Scientist: The target is a DUF177 domain-containing protein, or possibly one domain of it: MNYNVSQLLKEPTGSEREFDIDEGGFGDPEYTVDYASGSVTMVRTHHGVWVQGQLTVRVAQDCSRCLTDFSQILELELDEEYFPEVDVRTGRRELPPDDWEGLYIGADHMLDLGEATRQSALAVLPLKPLCKPDCVGICDRCGVDQNHSTCDCYAMEIDPRWAALQSLIIEPGT

The starting nanobody, numbered sequentially along its chain, is: QVQLVESGGGLVQAEGSLRLSCLVSGDVFDLRNVGWYRQAPGKQREFVARIFGKDRKDYADSVRGRFTISKDNSKKTLYLQMGSLQPEDTAVYYCRLWSGGPYWGQGTQVTVSS

Co-folded model of the target and the binder:
Amino acid sequence: MNYNVSQLLKEPTGSEREFDIDEGGFGDPEYTVDYASGSVTMVRTHHGVWVQGQLTVRVAQDCSRCLTDFSQILELELDEEYFPEVDVRTGRRELPPDDWEGLYIGADHMLDLGEATRQSALAVLPLKPLCKPDCVGICDRCGVDQNHSTCDCYAMEIDPRWAALQSLIIEPGT
Amino acid sequence: QVQLVESGGGLVQAEGSLRLSCLVSGDVFDLRNVGWYRQAPGKQREFVARIFGKDRKDYADSVRGRFTISKDNSKKTLYLQMGSLQPEDTAVYYCRLWSGGPYWGQGTQVTVSS
Repeated sequence: MNYNVSQLLKEPTGSEREFDIDEGGFGDPEYTVDYASGSVTMVRTHHGVWVQGQLTVRVAQDCSRCLTDFSQILELELDEEYFPEVDVRTGRRELPPDDWEGLYIGADHMLDLGEATRQSALAVLPLKPLCKPDCVGICDRCGVDQNHSTCDCYAMEIDPRWAALQSLIIEPGT
Repeated sequence: QVQLVESGGGLVQAEGSLRLSCLVSGDVFDLRNVGWYRQAPGKQREFVARIFGKDRKDYADSVRGRFTISKDNSKKTLYLQMGSLQPEDTAVYYCRLWSGGPYWGQGTQVTVSS
């Protein structure tokens, strides 16, 4: 989601652009966004461009325990200011204020809305996502998803005192 | 329901001062991303001042140094202190709230006589 803001950067402080967002099938390797919908406003500030808006996004993830694909719906509020790395009129490099914590517009004057969206999503997503709170994960010996199946990989770890009893059960007389 | 009501407008002499207020009522948790706009007769509505992000302030070039925006979250009230007023500042002044959707007040008239 890249937007050319070169014209907006040439306009007076307070100039605005509004965008309706209805995008699908984009993202990066860790956080694929299947769907994004909502609206944003891009506002010319004295430093650069302020992005404000609300997005509903669907994020595809892999469970950290069972590796099952699952999706989450997130309601995101975008509220980020972008600083232009070069002056749009002269092409010279600009330095942000020393305490700048915002985002950047590259030399091509393209604003990456995906970056603000990604940062907003990362603020609410866990580092180790789970498909459900009580996910038991995969078996570390056979790889089966223990949420849906059982395995006997640990069945042979019985108390040795009971092993003799088990051998008697296996060979029934006559 | 969110409602914005401006007050404090009126007639003032050039070089005078005026303070506008905007009372925000309804389901608003705090005053984030708020501002003032104005519209003179026959012209488009134009930006005047805003408070946004972590309480950063921004002003139109035509009012920078003369106007000061402020807020009182406990009273849910946005203010615009206008000084060194000139006839070209004559307009209807509107407050705006971005949070939860774009909300506008009905406006208050400011008239600056020479």

Where do they meet?

Colleague: On a set of target strands and nearby loops. Target Trp50 lies against binder Asn33, Arg50, Phe52 and Trp98. Around it, acidic target residues find partners: Glu16 with binder Tyr37 and Arg96, Asp79 with Asn33, and Glu81 with Arg56. All structures and binding changes here are computed, and none is confirmed by measurement.

Scientist: What does changing binder arginine 50 to tyrosine, in CDR2, do?

Colleague: Predicted binding is greatly reduced. The arginine rests against target Trp50, while the variant has no reliable placement. A rigid ring may be a poor substitute for a flexible, positive side chain beside tryptophan.

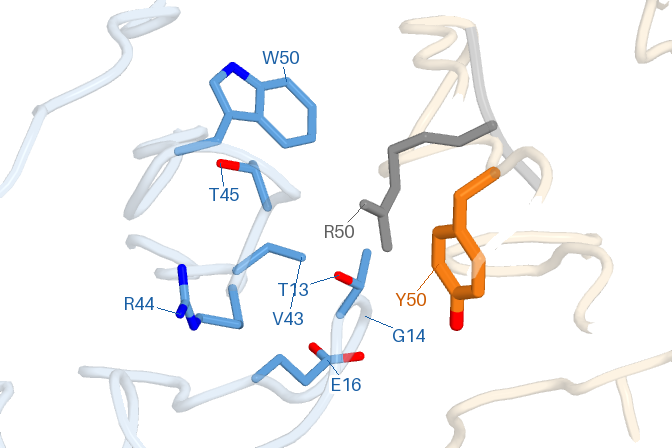
Arginine 50 to tyrosine near target Thr45 and Trp50, with the old side chain gray, the new one orange and target residues blue. The close-ups each come from a single predicted structure, whose polar contacts are dashed; the text counts only contacts that most of the models share.

Scientist: And glycine 53 to leucine, in the same loop?

Colleague: It ranks far worse. The glycine only grazes target Asp79, and with leucine the complex is uncertain. A greasy side chain probably suits that carboxylate poorly.

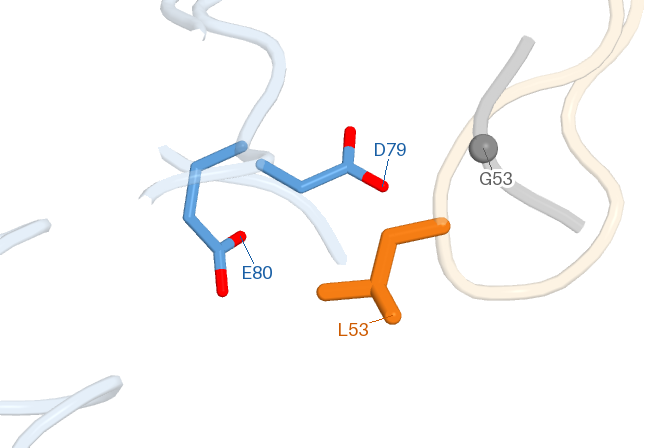
Glycine 53 to leucine, with target Asp79 and Glu80.

Scientist: How about arginine 56 to tryptophan, also in CDR2?

Colleague: Predicted affinity falls sharply. The arginine lies against target Glu81 and forms a salt bridge with it. Tryptophan cannot pair charges, which may be why no clear binding mode emerges.

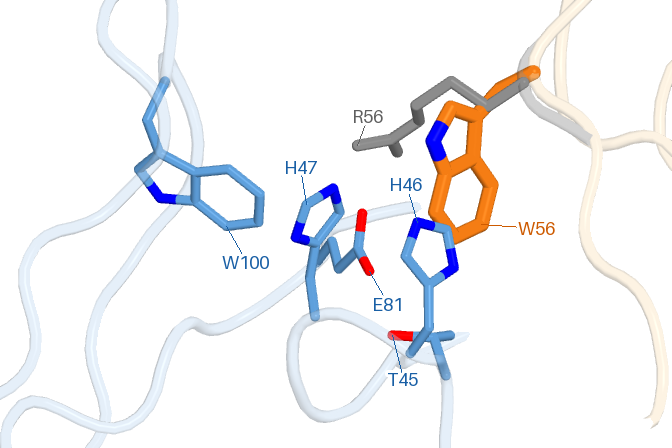
Arginine 56 to tryptophan, overlaid on the parent's pose near target Glu81 and Trp100.

Scientist: What about CDR2's aspartate 58 to glutamine?

Colleague: The modelled interaction gets much weaker. The aspartate sits against target Thr45 and His46 and hydrogen-bonds to the His46 backbone. The variant's position is unresolved; glutamine, longer and neutral, may miss that close fit.

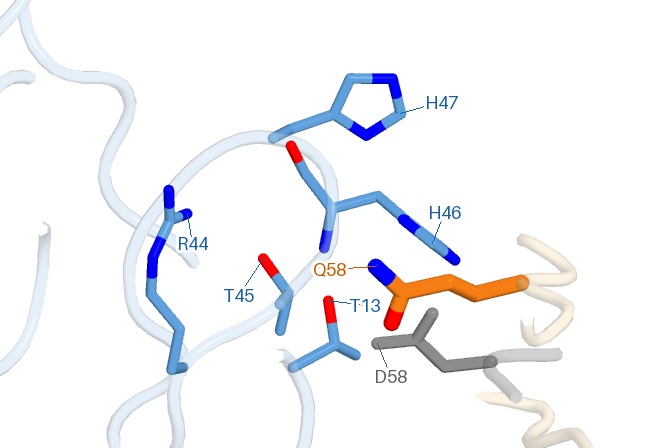
Aspartate 58 to glutamine, with target Thr45 and His46.

Scientist: Suppose one step changes arginine 56 to lysine and, in CDR3, glycine 100 to arginine?

Colleague: Predicted binding is improved, and this becomes the parent sequence. Lysine keeps the salt bridge to target Glu81, though not the packing. Binder Arg100 brushes target Gln54 and Glu77, where glycine had no steady contact. Extra positive charge may suit this acidic surface, but neither change can be credited alone.

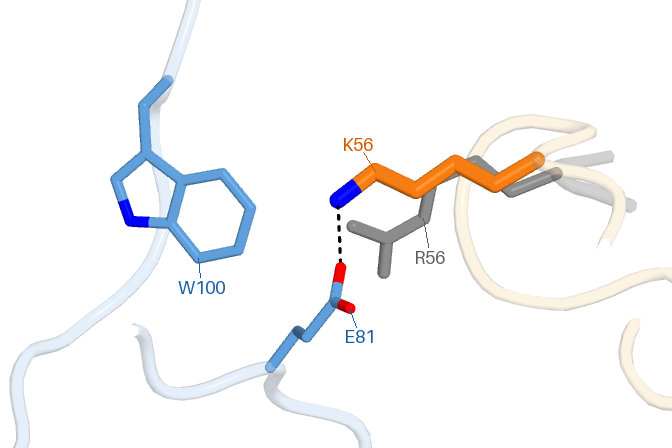
Arginine 56 to lysine, with target Glu81 and Trp100.

Scientist: From there, arginine 50 to asparagine with glycine 53 to alanine?

Colleague: That ranks far below the parent sequence, with no dependable arrangement of the chains. Asparagine may be too short to replace arginine against target Trp50, though the alanine near target Asp79 could contribute.

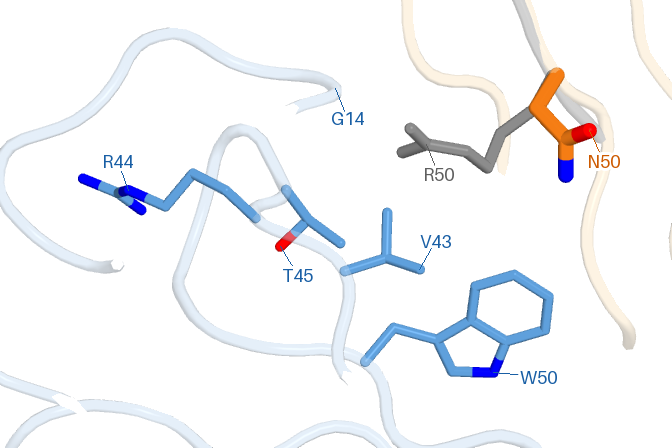
Arginine 50 to asparagine, overlaid on the parent's pose near target Thr45 and Trp50.

Scientist: What of phenylalanine 52 to arginine in CDR2, plus serine 99 to threonine in CDR3?

Colleague: Predicted affinity falls a long way, and the variant cannot be placed reliably. The phenylalanine nestles against target Thr45, Trp50 and Glu81, whereas the serine just skims Glu77. Losing the ring is the likelier cause, but it is not isolated.

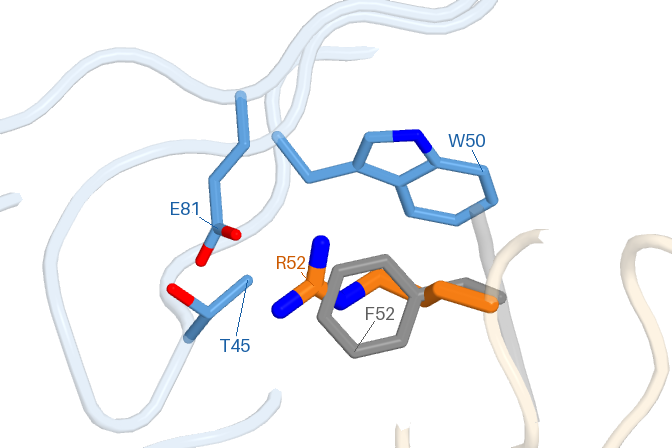
Phenylalanine 52 to arginine, overlaid on the parent's pose near target Thr45, Trp50 and Glu81.

Scientist: And serine 99 to aspartate with arginine 100 to alanine?

Colleague: Predicted binding is essentially unchanged, so the parent sequence stays. Both old residues touch target Glu77 lightly. The aspartate puts a like charge near it, while the alanine's backbone hydrogen-bonds to it. These effects may cancel, and binder Arg100 looks dispensable, at least in this combination.

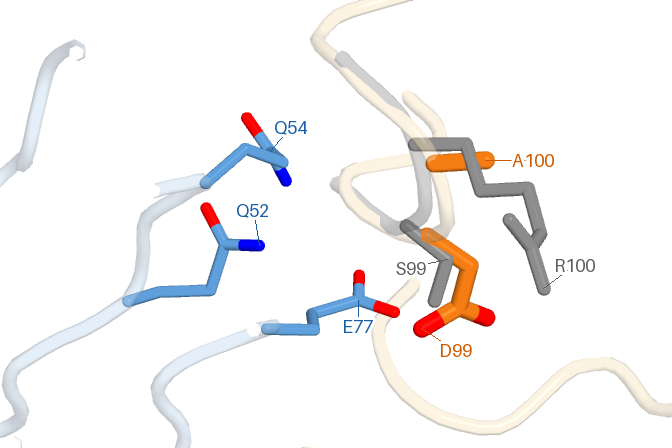
Serine 99 to aspartate and arginine 100 to alanine, with target Gln52, Gln54 and Glu77.

Scientist: How does lysine 56 to leucine fare alongside serine 99 to alanine?

Colleague: The modelled interaction gets far weaker, and its geometry is unclear. The serine's contact with target Glu77 is slight, so I suspect the lost salt bridge to target Glu81. That would fit the tryptophan result at binder position 56.

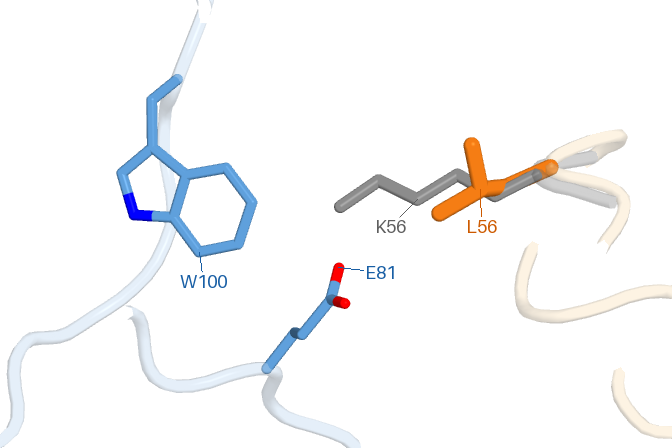
Lysine 56 to leucine, overlaid on the parent's pose near target Glu81 and Trp100.

Scientist: Phenylalanine 52 to proline, together with aspartate 58 to asparagine?

Colleague: It ranks much worse and finds no convincing fit. Proline removes the aromatic ring beside target Trp50 and constrains the backbone, while asparagine removes the charge beside target His46. Either could be responsible.

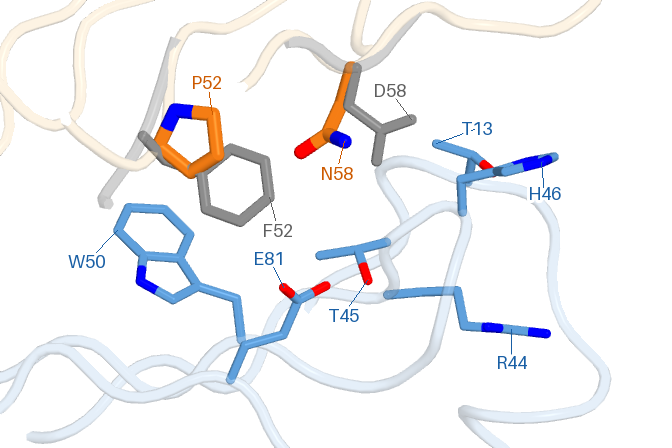
Phenylalanine 52 to proline and aspartate 58 to asparagine, overlaid on the parent's pose near target Thr45, His46, Trp50 and Glu81.

Scientist: What happens with lysine 57 to threonine in CDR2 and proline 102 to threonine in CDR3?

Colleague: Predicted affinity rises, and both changes enter the parent sequence. Neither position contacts the target steadily, before or after. Elsewhere, the backbone of binder Ser99 gains a hydrogen bond to target Gln54, and binder Lys54 loses a salt bridge to target Glu101. The loops may settle differently, but the contacts don't clearly explain the gain.

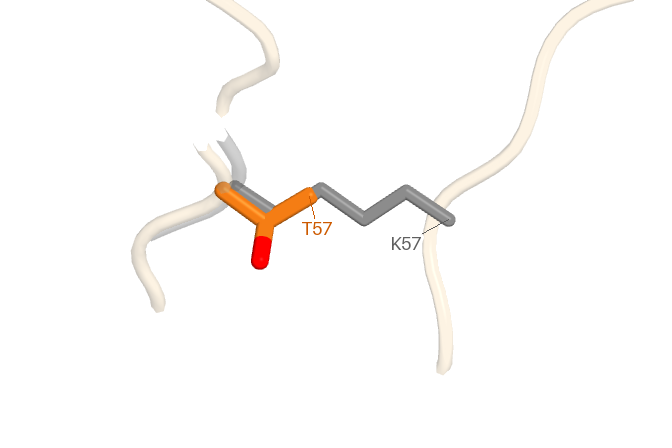
Lysine 57 to threonine, with no target residue close enough to draw.

Scientist: And glycine 101 to alanine, in CDR3?

Colleague: It ranks about level and is not kept. The glycine's faint contact with target Gln54 disappears, apparently at little cost.

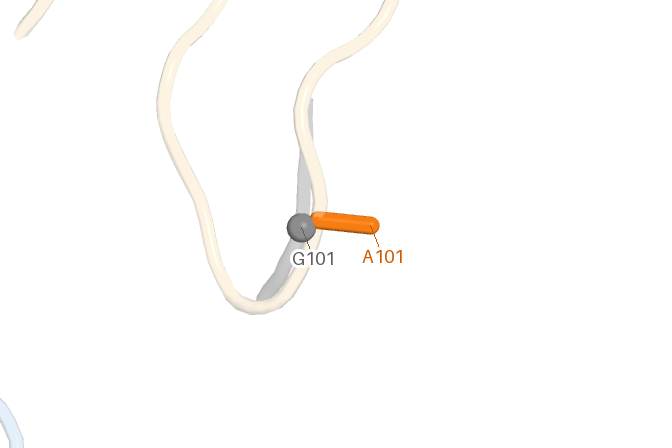
Glycine 101 to alanine, with no target residue nearby to show.

Scientist: What about asparagine 33 to aspartate in CDR1, with aspartate 58 to glycine?

Colleague: Predicted binding is heavily reduced, leaving the complex ill-defined. The asparagine lies against target Trp50 and hydrogen-bonds to Asp79, which an aspartate would probably repel. Glycine also removes the side chain that meets target His46, so the causes can't be separated.

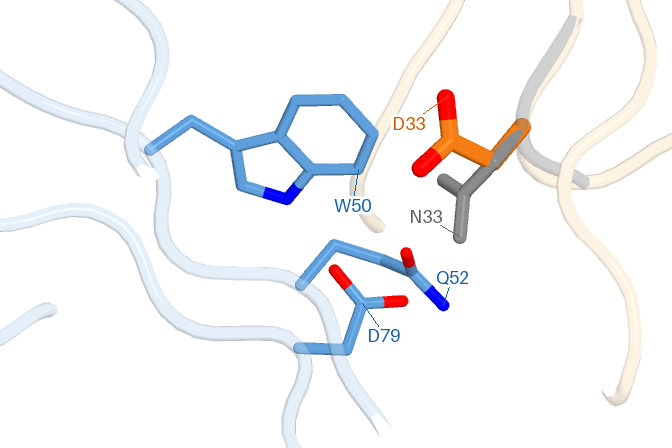
Asparagine 33 to aspartate, overlaid on the parent's pose near target Trp50, Gln52 and Asp79.

Scientist: How does glycine 53 to asparagine do?

Colleague: The modelled interaction gets stronger, making this the new parent sequence. Where glycine hardly reaches target Asp79, asparagine hydrogen-bonds to both its backbone and its side chain. Binder Ser99 also gains a backbone hydrogen bond to target Gln52, while binder Arg32 loses its salt bridge to Asp79. Asparagine is close to leucine in size, so its polar amide probably makes the difference.

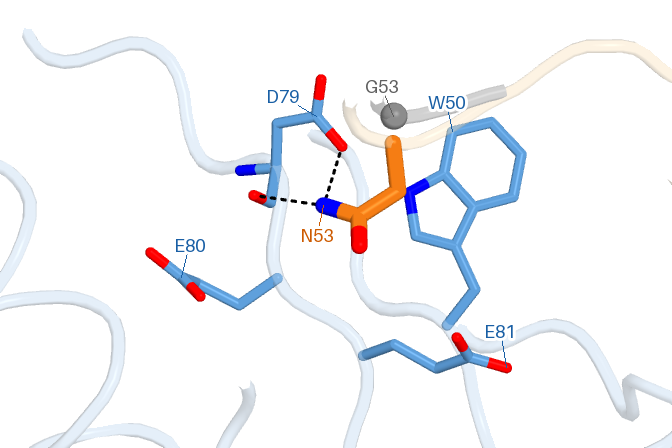
Glycine 53 to asparagine, with target Trp50, Asp79, Glu80 and Glu81.

Scientist: Then asparagine 53 to aspartate, with aspartate 58 to lysine?

Colleague: Predicted affinity falls steeply, and no trustworthy pose results. One change turns a hydrogen-bond donor into a like charge beside target Asp79; the other reverses the charge beside target His46. Both plausibly hurt.

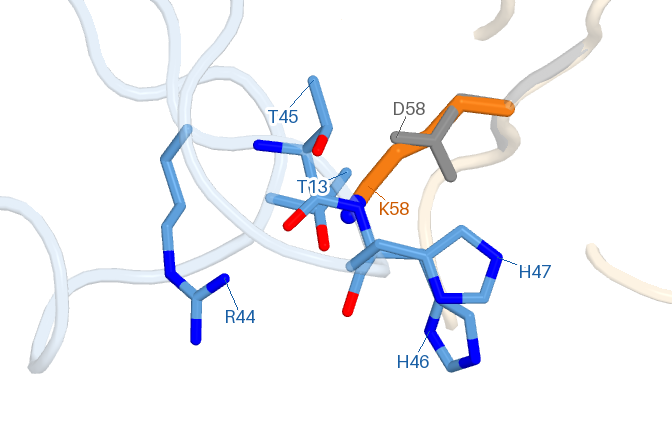
Aspartate 58 to lysine, overlaid on the parent's pose near target Thr45 and His46.

Scientist: And arginine 50 to glutamate with serine 99 to arginine?

Colleague: That ranks far worse, with the binder's placement in doubt. Glutamate replaces the positive group against target Trp50 with a negative one, on an already acidic face. The new arginine might also disturb the backbone hydrogen bonds from binder position 99 to target Gln52 and Gln54.

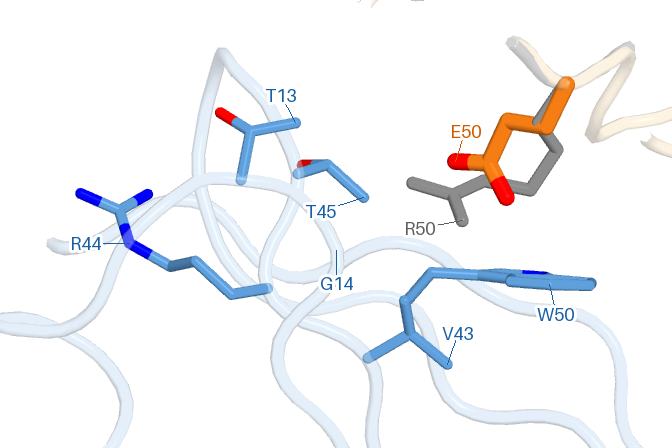
Arginine 50 to glutamate, overlaid on the parent's pose near target Thr45 and Trp50.

Scientist: What does glycine 101 to tyrosine do?

Colleague: Predicted binding is about the same, and the parent sequence stands. Like alanine, tyrosine loses the glancing contact with target Gln54 and makes no steady replacement, suggesting a tolerant position.

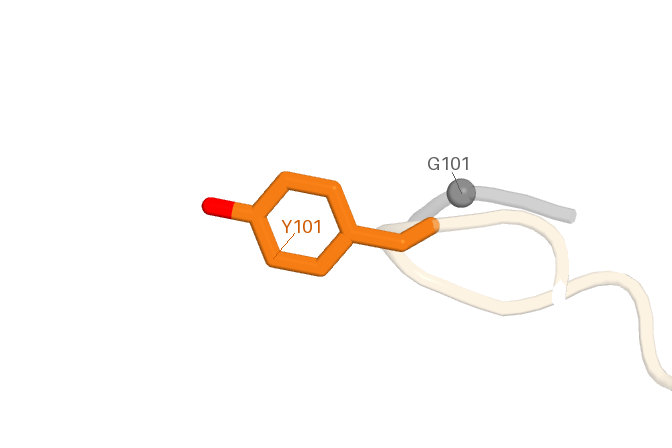
Glycine 101 to tyrosine, with no target residue near enough to appear.

Scientist: Which design comes out best overall?

Colleague: The one carrying Asn53, Lys56, Thr57, Arg100 and Thr102. It ranks far better than the start, and its predicted interface is confident: QVQLVESGGGLVQAEGSLRLSCLVSGDVFDLRNVGWYRQAPGKQREFVARIFNKDKTDYADSVRGRFTISKDNSKKTLYLQMGSLQPEDTAVYYCRLWSRGTYWGQGTQVTVSS

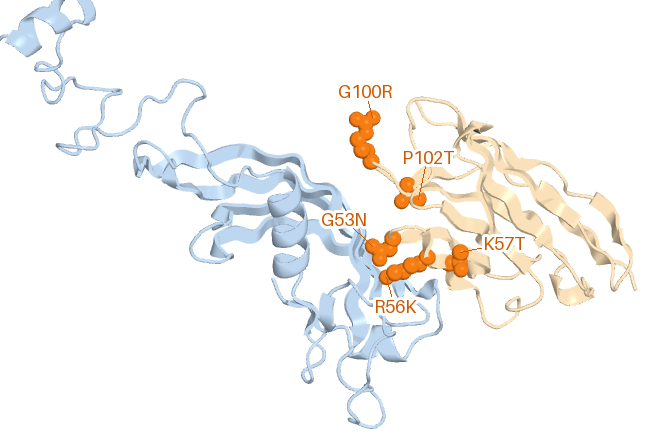
The whole final complex, with the target pale blue, the binder pale orange and side chains that differ from the start as orange spheres.

Scientist: So what does this target want from a binder?

Colleague: The predictions favor surrounding target Trp50 with binder Asn33, Arg50, Phe52 and Trp98. They favor positive side chains facing the target's glutamates: binder Lys56 at Glu81, Arg96 at Glu16, and, in the final model, Arg32 at Glu77 and Lys54 at Glu101. Target Asp79 suits neutral hydrogen-bond donors, asparagines at binder positions 33 and 53, while target Thr45 and His46 suit a short, acidic Asp58.

Framework Phe47 covers target Thr13 and Gly14, Tyr37 hydrogen-bonds to target Glu16, and the Ser99 backbone reaches target Gln52 and Gln54. Binder positions 32, 37, 47, 54, 96 and 98 are never varied, so their roles rest on contacts alone.

The predictions argue against replacing binder Arg50 or Asp58, putting leucine at 53, or losing the positive charge at 56. With less certainty, since those changes come in pairs, they also disfavor losing the Phe52 ring or placing acids beside target Asp79.